Mutations in a nanobody designed against human NUP35

The surface covered by the nanobody lay on the RRM domain of human nucleoporin NUP35, a component of the nuclear pore. It consisted mainly of a helix, a neighbouring strand and the loop between them, and it mixed hydrophobic and polar side chains. Nothing was tested in the laboratory, and all structures and effects on binding were model predictions.

Target sequence: HLDDSWVTVFGFPQASASYILLQFAQYGNILKHVMSNTGNWMHIRYQSKLQARKALSKDGRIFGESIMIGVKPCIDKSVME

Starting nanobody: EVQLVESGGGLVKPGGSLRLSCAASGFTISGNPMAWFRQAPGKEREFVSAIVEGRSAQYARSVKGRFTISRDNAKNSLYLQMNSLRAEDTAVYYCAAVLYDPEDKVPQLDLYWGQGTLVTVSS

Here is the predicted structure of the unmutated complex.
């Protein structure tokens, strides 16, 4: 059973990871995040599924000058445990 | 202990100015990303401005040209100069920081928030 409060954010370069995390803090209360080993995607747990849906609505948006961001529901069950 | 404490909020007329401060303790602000966010009654928290080492200061479209973010490393403080204030700028303003955990061998980012300071813009 998937946890609707988790999203996966991808498409950013490693050097922008902290900036992207800061940007995604505006959509809800971030309870947990898990950074990929390569630093260019992360999983974010929000306090509610409504907050996660807000983050999902930003899929395909450009952050900063040139960073196009993908956002999708998290399907990694090991992260969501 | 990491703490962020905002101050400088208050009541101001439209067209007025305020300067918000965020005093940081438990870490040095130099080299760490910092930002201002705001939340108006009944609305979602929104991004206002950020300062990130090696990048130009960033601003939400609604505040660009009116607000200026800055920091003073000697005072370990972040500032937001707000000019030409409008009723829609009424909100609680929050200071935020992202830090690396120095005890973690794999880099991990920690996000910290202040308690907020209220700005009311009203006739």
């Amino acid at each position: 059973h998937l946890d609707d409060s988790w999203v996966t954010v991808f498409g950013f370069p490693q050097a922008s990871a902290s900036y992207i995390l800061l940007q995604f803090a505006q959509y809800g209360n971030i309870l947990k995040h898990v950074m990929s080993n390569t630093g260019n995607w992360m999983h974010i747990r929000y306090q509610s599924k409504l907050q996660a849906r807000k983050a999902l609505s930003k899929d395909g948006r450009i952050f900063g000058e040139s960073i196009m961001i993908g956002v999708k529901p998290c399907i990694d069950k090991s992260v969501m445990e | 202990e990491v703490q962020l404490v905002e101050s400088g909020g208050g009541l101001v007329k439209p067209g007025g100015s305020l300067r918000l401060s965020c005093a940081a303790s438990g870490f040095t602000i130099s080299g760490n990303p910092m930002a201002w966010f705001r939340q108006a009654p009944g609305k979602e928290r929104e991004f206002v401005s950020a300062i990130v080492e090696g990048r130009s200061a960033q601003y939400a479209r609604s505040v660009k040209g009116r607000f200026t973010i800055s920091r003073d490393n000697a005072k370990n403080s972040l500032y937001l100069q707000m000019n030409s204030l409008r009723a829609e700028d009424t909100a609680v303003y929050y200071c935020a920081a992202v830090l690396y955990d120095p005890e973690d061998k794999v880099p991990q980012l920690d996000l910290y928030w202040g308690q907020g300071t209220l700005v009311t813009v009203s006739s």

Residues were numbered sequentially along each chain, not by an antibody scheme. Each step was made on the running best, initially the starting design, and compared with it.

L109N, in the binder's CDR3, lowered predicted affinity and was dropped. Neither the starting design nor the mutant could be placed reliably on the target, so the cost of exchanging a hydrophobic side chain for a polar amide could not be traced to a contact.

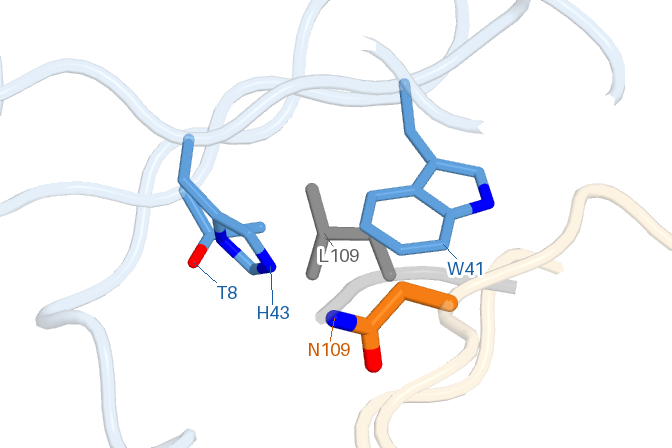
L109N is shown with the old binder laid onto the new pose, the old side chain in gray, the new one in orange and target T8, W41 and H43 in blue. Dashes in these pictures mark polar contacts in a single prediction; the text goes by what most predictions agree on, which may be fewer bonds.

Q108L, at the adjacent CDR3 position, gave lower predicted affinity and was not kept. Leucine removed the side chain's ability to form hydrogen bonds, but the binding pose remained too uncertain to show whether that mattered.

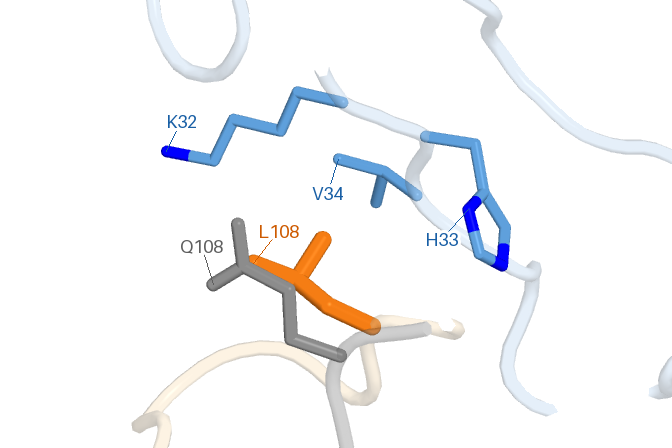
Q108L is shown in an overlay with target K32, H33 and V34.

With Q58A in CDR2, predicted affinity fell, and the glutamine was retained. Alanine cut the side chain back to a methyl group, though no dependable pose revealed what had been lost.

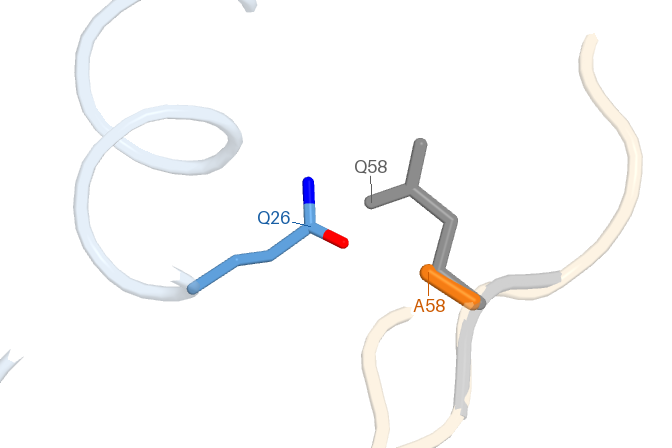
Q58A is shown in an overlay with target Q26.

V98L and K105G, made together in CDR3, left predicted affinity about the same. One enlarged a hydrophobic side chain and the other removed a positive charge. The pose was still unresolved, their effects could not be separated, and the starting design remained the running best.

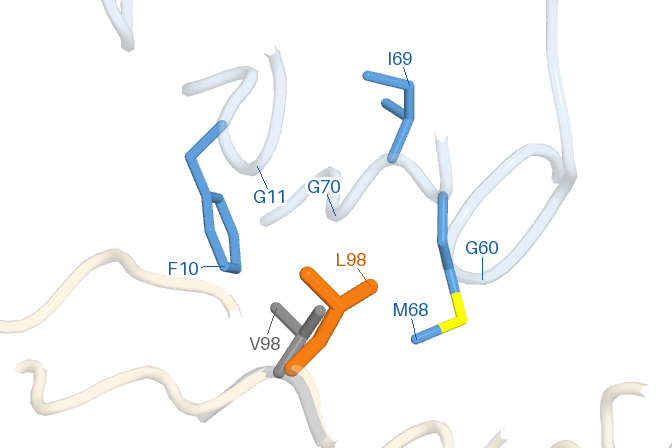
V98L is shown in an overlay with target F10, G11, G60, M68, I69 and G70.

R55T in CDR2 raised predicted affinity slightly and became the running best. The nanobody could now be placed on the target, yet its T55 made no consistent contact there. Any benefit of removing the long, charged arginine was therefore probably indirect.

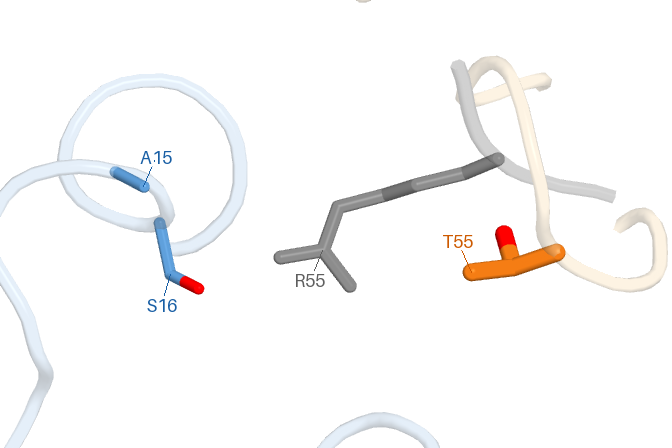
R55T is shown with target A15 and S16.

V98L, this time alone, gave higher predicted affinity and was carried forward. Valine had rested against S18 and L22 on the target helix, and leucine kept both while also reaching target L21. The longer side chain probably filled this hydrophobic patch better, outweighing the contacts that binder L109 lost with target A17 and M35. Its lack of benefit in the earlier pair may have reflected the presence of R55 or of K105G in that binder.

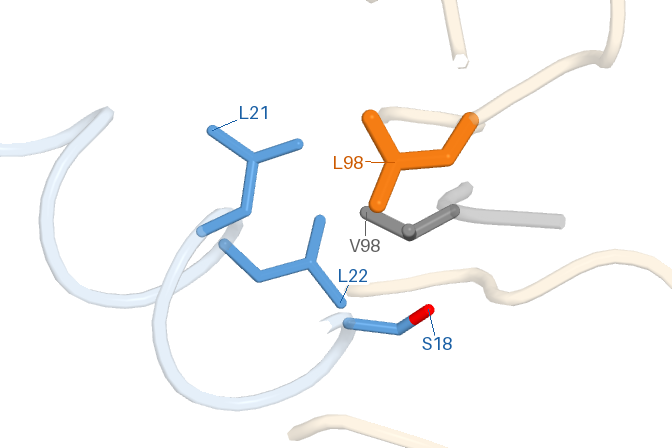
V98L is shown with target S18, L21 and L22.

P33Q in CDR1 made predicted affinity far lower and was rejected. Proline had packed against target S18, whereas the mutant no longer had a reliable pose. Proline is compact and restricts the backbone, so the longer, flexible glutamine may have disturbed the loop or crowded the target helix.

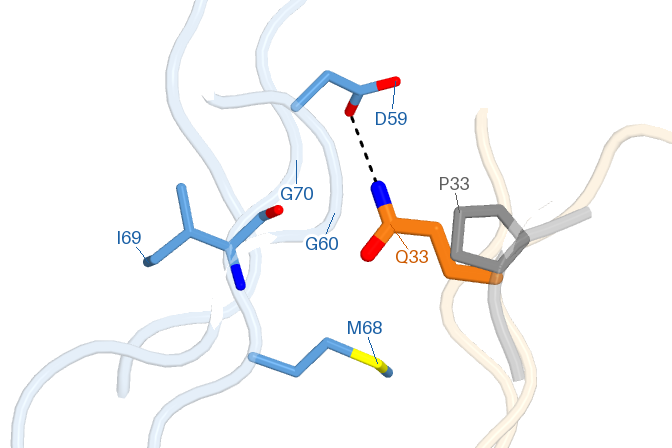
P33Q is shown in an overlay with target D59, G60, M68, I69 and G70.

After V52Y in CDR2, predicted affinity was lower, and valine stayed. Valine had touched target Y19, while tyrosine spread across S18, Y19 and L22. Binder Q108 also gained a hydrogen bond to the backbone of target H33, and binder L109 met target S18, but binder P33 lost its contact with that serine. The bulky ring may have displaced the proline, at a cost that the added contacts did not repay.

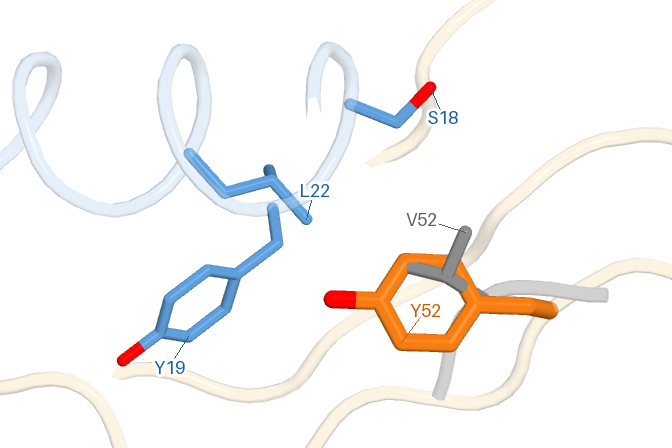
V52Y is shown with target S18, Y19 and L22.

L109V made little difference to predicted affinity and was not adopted. Valine preserved the hydrogen bond from this position's backbone to target H33 and also packed against that histidine. Binder Y100 gained a hydrogen bond to target S18, binder V106 touched target V34, and the backbones of binder P107 and target M35 formed a hydrogen bond. These additions brought no net benefit, but a smaller hydrophobic residue appeared acceptable here.

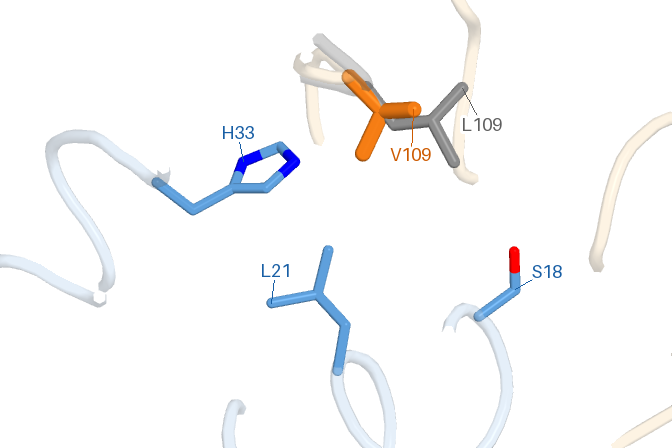
L109V is shown with target S18, L21 and H33.

T55G increased predicted affinity and became the running best. Neither threonine nor glycine held a contact with the target, but nearby binder E53 gained a hydrogen bond to target S18. Glycine permits backbone angles that other residues disfavor, and it may have let CDR2 settle into a shape that formed this bond. Both mutations at this position were consistent with a preference for less bulk.

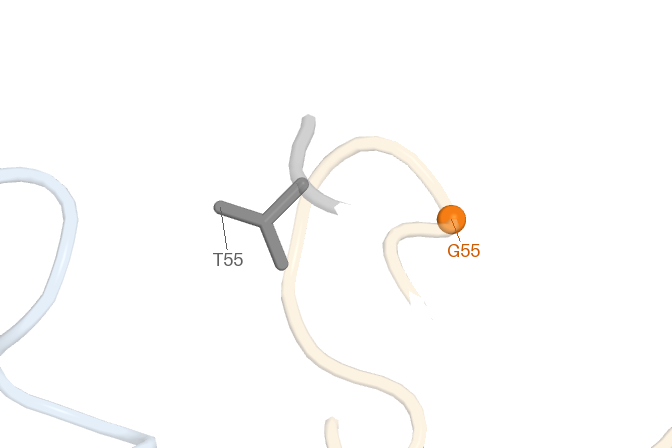
T55G is shown in an overlay, with no target residue near enough to be drawn.

Q58H in CDR2 and P107T in CDR3 together gave slightly higher predicted affinity, and both were kept. Histidine lay against target Y19 as glutamine had, offering a ring to the aromatic side chain. Threonine grazed target L31, K32 and H33, where proline had made no lasting contact. Meanwhile, target H33 lost its packing with binder Q108 and its hydrogen bond to the backbone of binder L109. The small gain could not be assigned to either mutation.

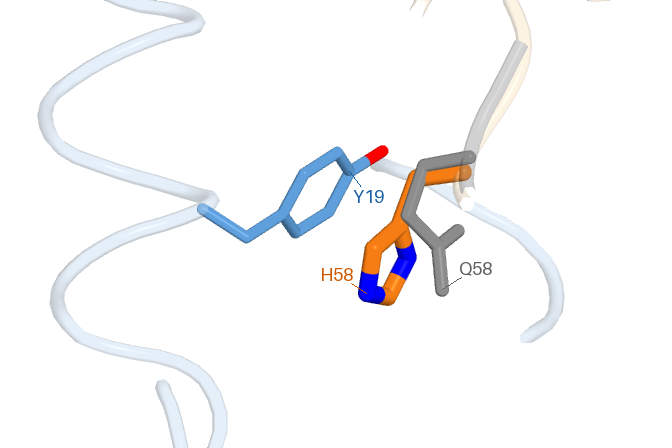
Q58H is shown with target Y19.

With K105G alone, predicted affinity was essentially unchanged, and the running best stood. The CDR3 lysine had only brushed target H33, V34, M35 and N37. Glycine gave up these contacts, while the backbone of binder L109 regained its hydrogen bond to target H33. The lysine side chain thus seemed to contribute little.

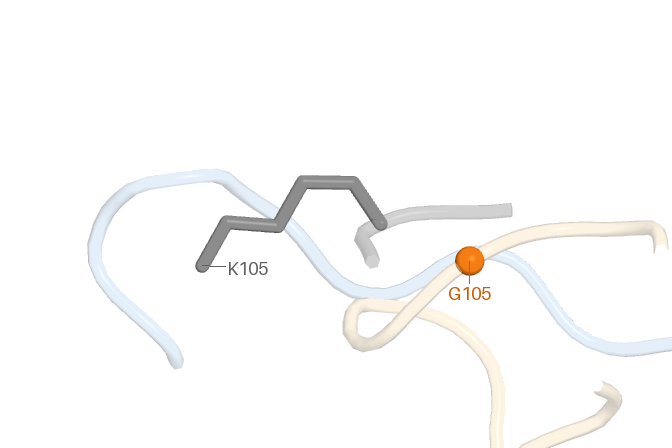
K105G is shown in an overlay, with no target residue close enough to appear.

H58Y produced about the same predicted affinity and was set aside. Tyrosine kept the contact with target Y19, packed against target S16, and formed hydrogen bonds to that serine and the backbone of target A15. The pose also shifted, bringing binder P33, A50 and Y100 against target L22, Y19 and L21, respectively. In exchange, binder P33 left target S18, binder F37 left target A25, and the salt bridge between binder E44 and target K54 broke. The gains and losses appeared to cancel.

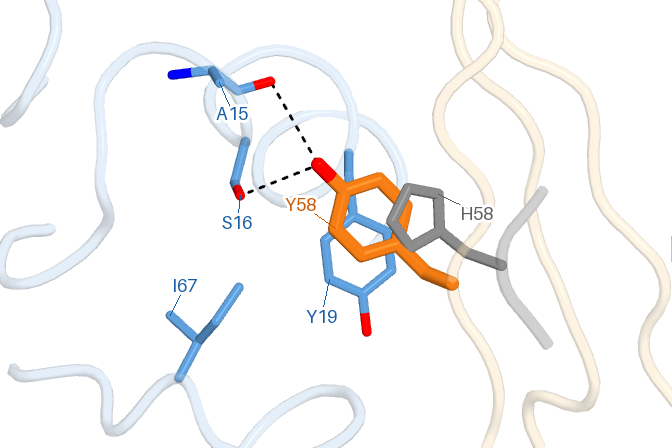
H58Y is shown with target A15, S16, Y19 and I67.

The CDR3 pair V106T and Q108S left predicted affinity level and was not carried forward. Threonine at position 106 touched target K32 where valine had touched V34, and serine at 108 stayed against K32 as glutamine had. Binder L109 gained packing with target L21 and a backbone hydrogen bond to target H33. Possibly offsetting this, the binder's framework lost the hydrogen bond from R45 to the backbone of target G28 and the packing of W113 against target A25.

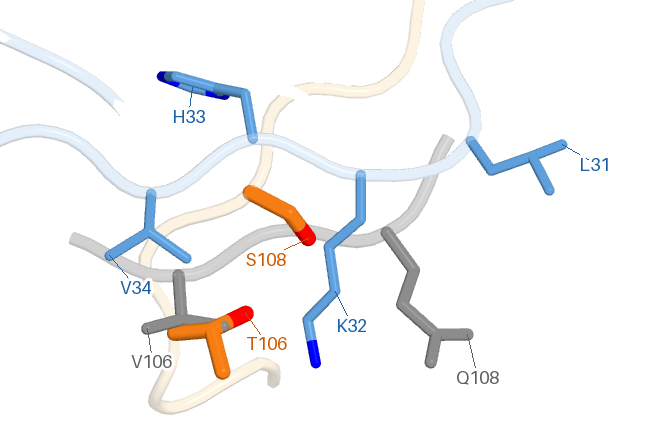
V106T and Q108S are shown with target L31, K32, H33 and V34.

Q108S by itself yielded slightly higher predicted affinity and became the running best. Glutamine had packed against target K32, whereas serine only skimmed K32 and H33, so the contacts did not explain the gain. A small polar residue may fit more easily beside the strand, which would agree with the earlier result for leucine. The comparison also suggested that V106T had masked a small benefit in the preceding step.

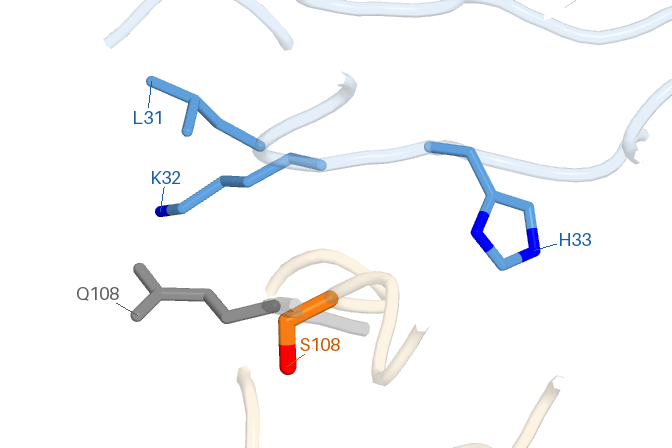
Q108S is shown with target L31, K32 and H33.

L109A had no appreciable effect on predicted affinity, and leucine was retained. Leucine had reached target L21, I30 and H33, while the shorter alanine touched K32 and H33. Binder Y100 gained a hydrogen bond to target S18 and packing with target M35, and binder K105 formed a hydrogen bond to target N37. The rest of CDR3 may thus have compensated for the lost hydrophobic contact.

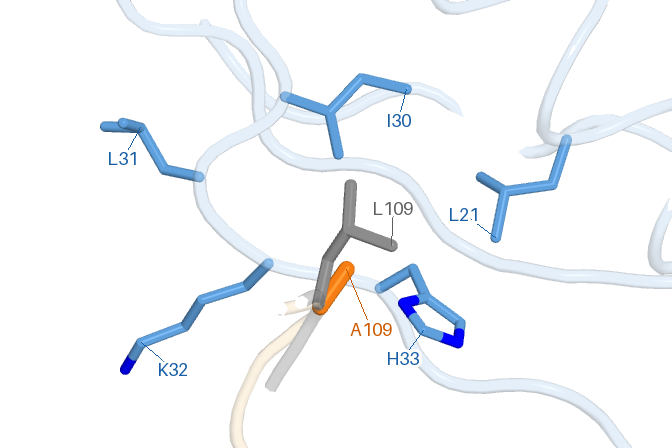
L109A is shown with target L21, I30, L31, K32 and H33.

E53D in CDR2 lowered predicted affinity and was discarded. Glutamate had formed a hydrogen bond to target S18, which aspartate scarcely reached. Because both carry the same charge and aspartate is one methylene shorter, reach was the likely problem. Binder R45 also lost its hydrogen bond to the backbone of target A25, although the backbones of binder T107 and target M35 gained one.

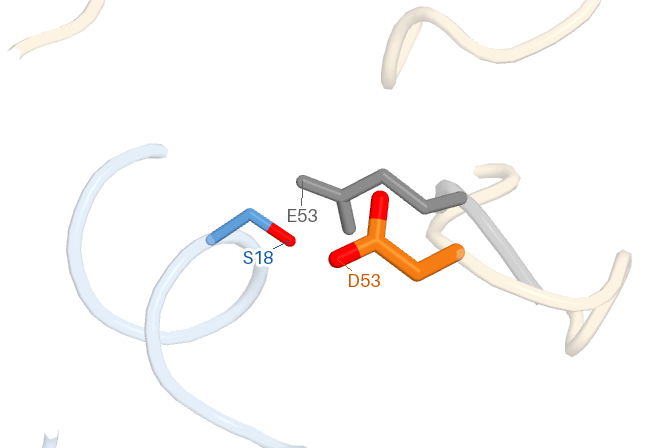
E53D is shown with target S18.

The best design overall was the one obtained with Q108S alone. It differed from the start by R55G (by way of threonine), Q58H, V98L, P107T and Q108S. Its predicted affinity was far higher than that of the starting design, and its interface was modelled with moderate confidence.

Final nanobody: EVQLVESGGGLVKPGGSLRLSCAASGFTISGNPMAWFRQAPGKEREFVSAIVEGGSAHYARSVKGRFTISRDNAKNSLYLQMNSLRAEDTAVYYCAALLYDPEDKVTSLDLYWGQGTLVTVSS

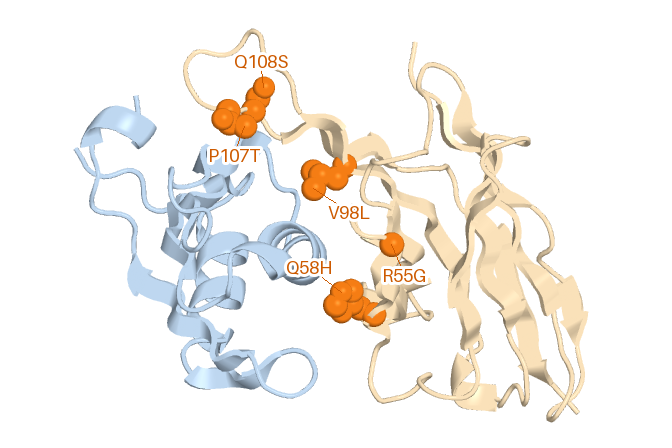
The whole final complex is shown with the target in pale blue, the binder in pale orange and the side chains that differ from the start as orange spheres.

Taken together, the predictions favored a binder that covered the target helix with well-fitted, largely hydrophobic side chains. Binder L98 lay against target S18, L21 and L22, supported by binder P33 on S18, A35 on L22, V52 on S18 and Y19, and H58 on Y19. The binder's framework extended this cover, with F47 on target Y19 and Q23, F37 on target A25 and Q26, and W113 on target A25. Polar contacts included hydrogen bonds from binder E53 to target S18 and from binder R45 to the backbone of target A25, and salt bridges from binder E44 and K64 to target K54 and E65, respectively. Binder A35 and the framework residues were never mutated, so their importance was inferred from the structure alone.

In the binder's loops, the predictions favored leucine at 98, proline at 33, a compact valine at 52, the full length of glutamate at 53, glycine at 55 and, slightly, serine at 108. Position 58 accepted histidine or tyrosine against target Y19, and position 109 accepted nonpolar side chains of several sizes beside target H33. The changes to avoid for predicted affinity were glutamine at 33 above all, a bulky tyrosine at 52 and a shortened acid at 53. Alanine at 58, leucine at 108 and asparagine at 109 were also disfavored, although they were tried only while the pose was uncertain.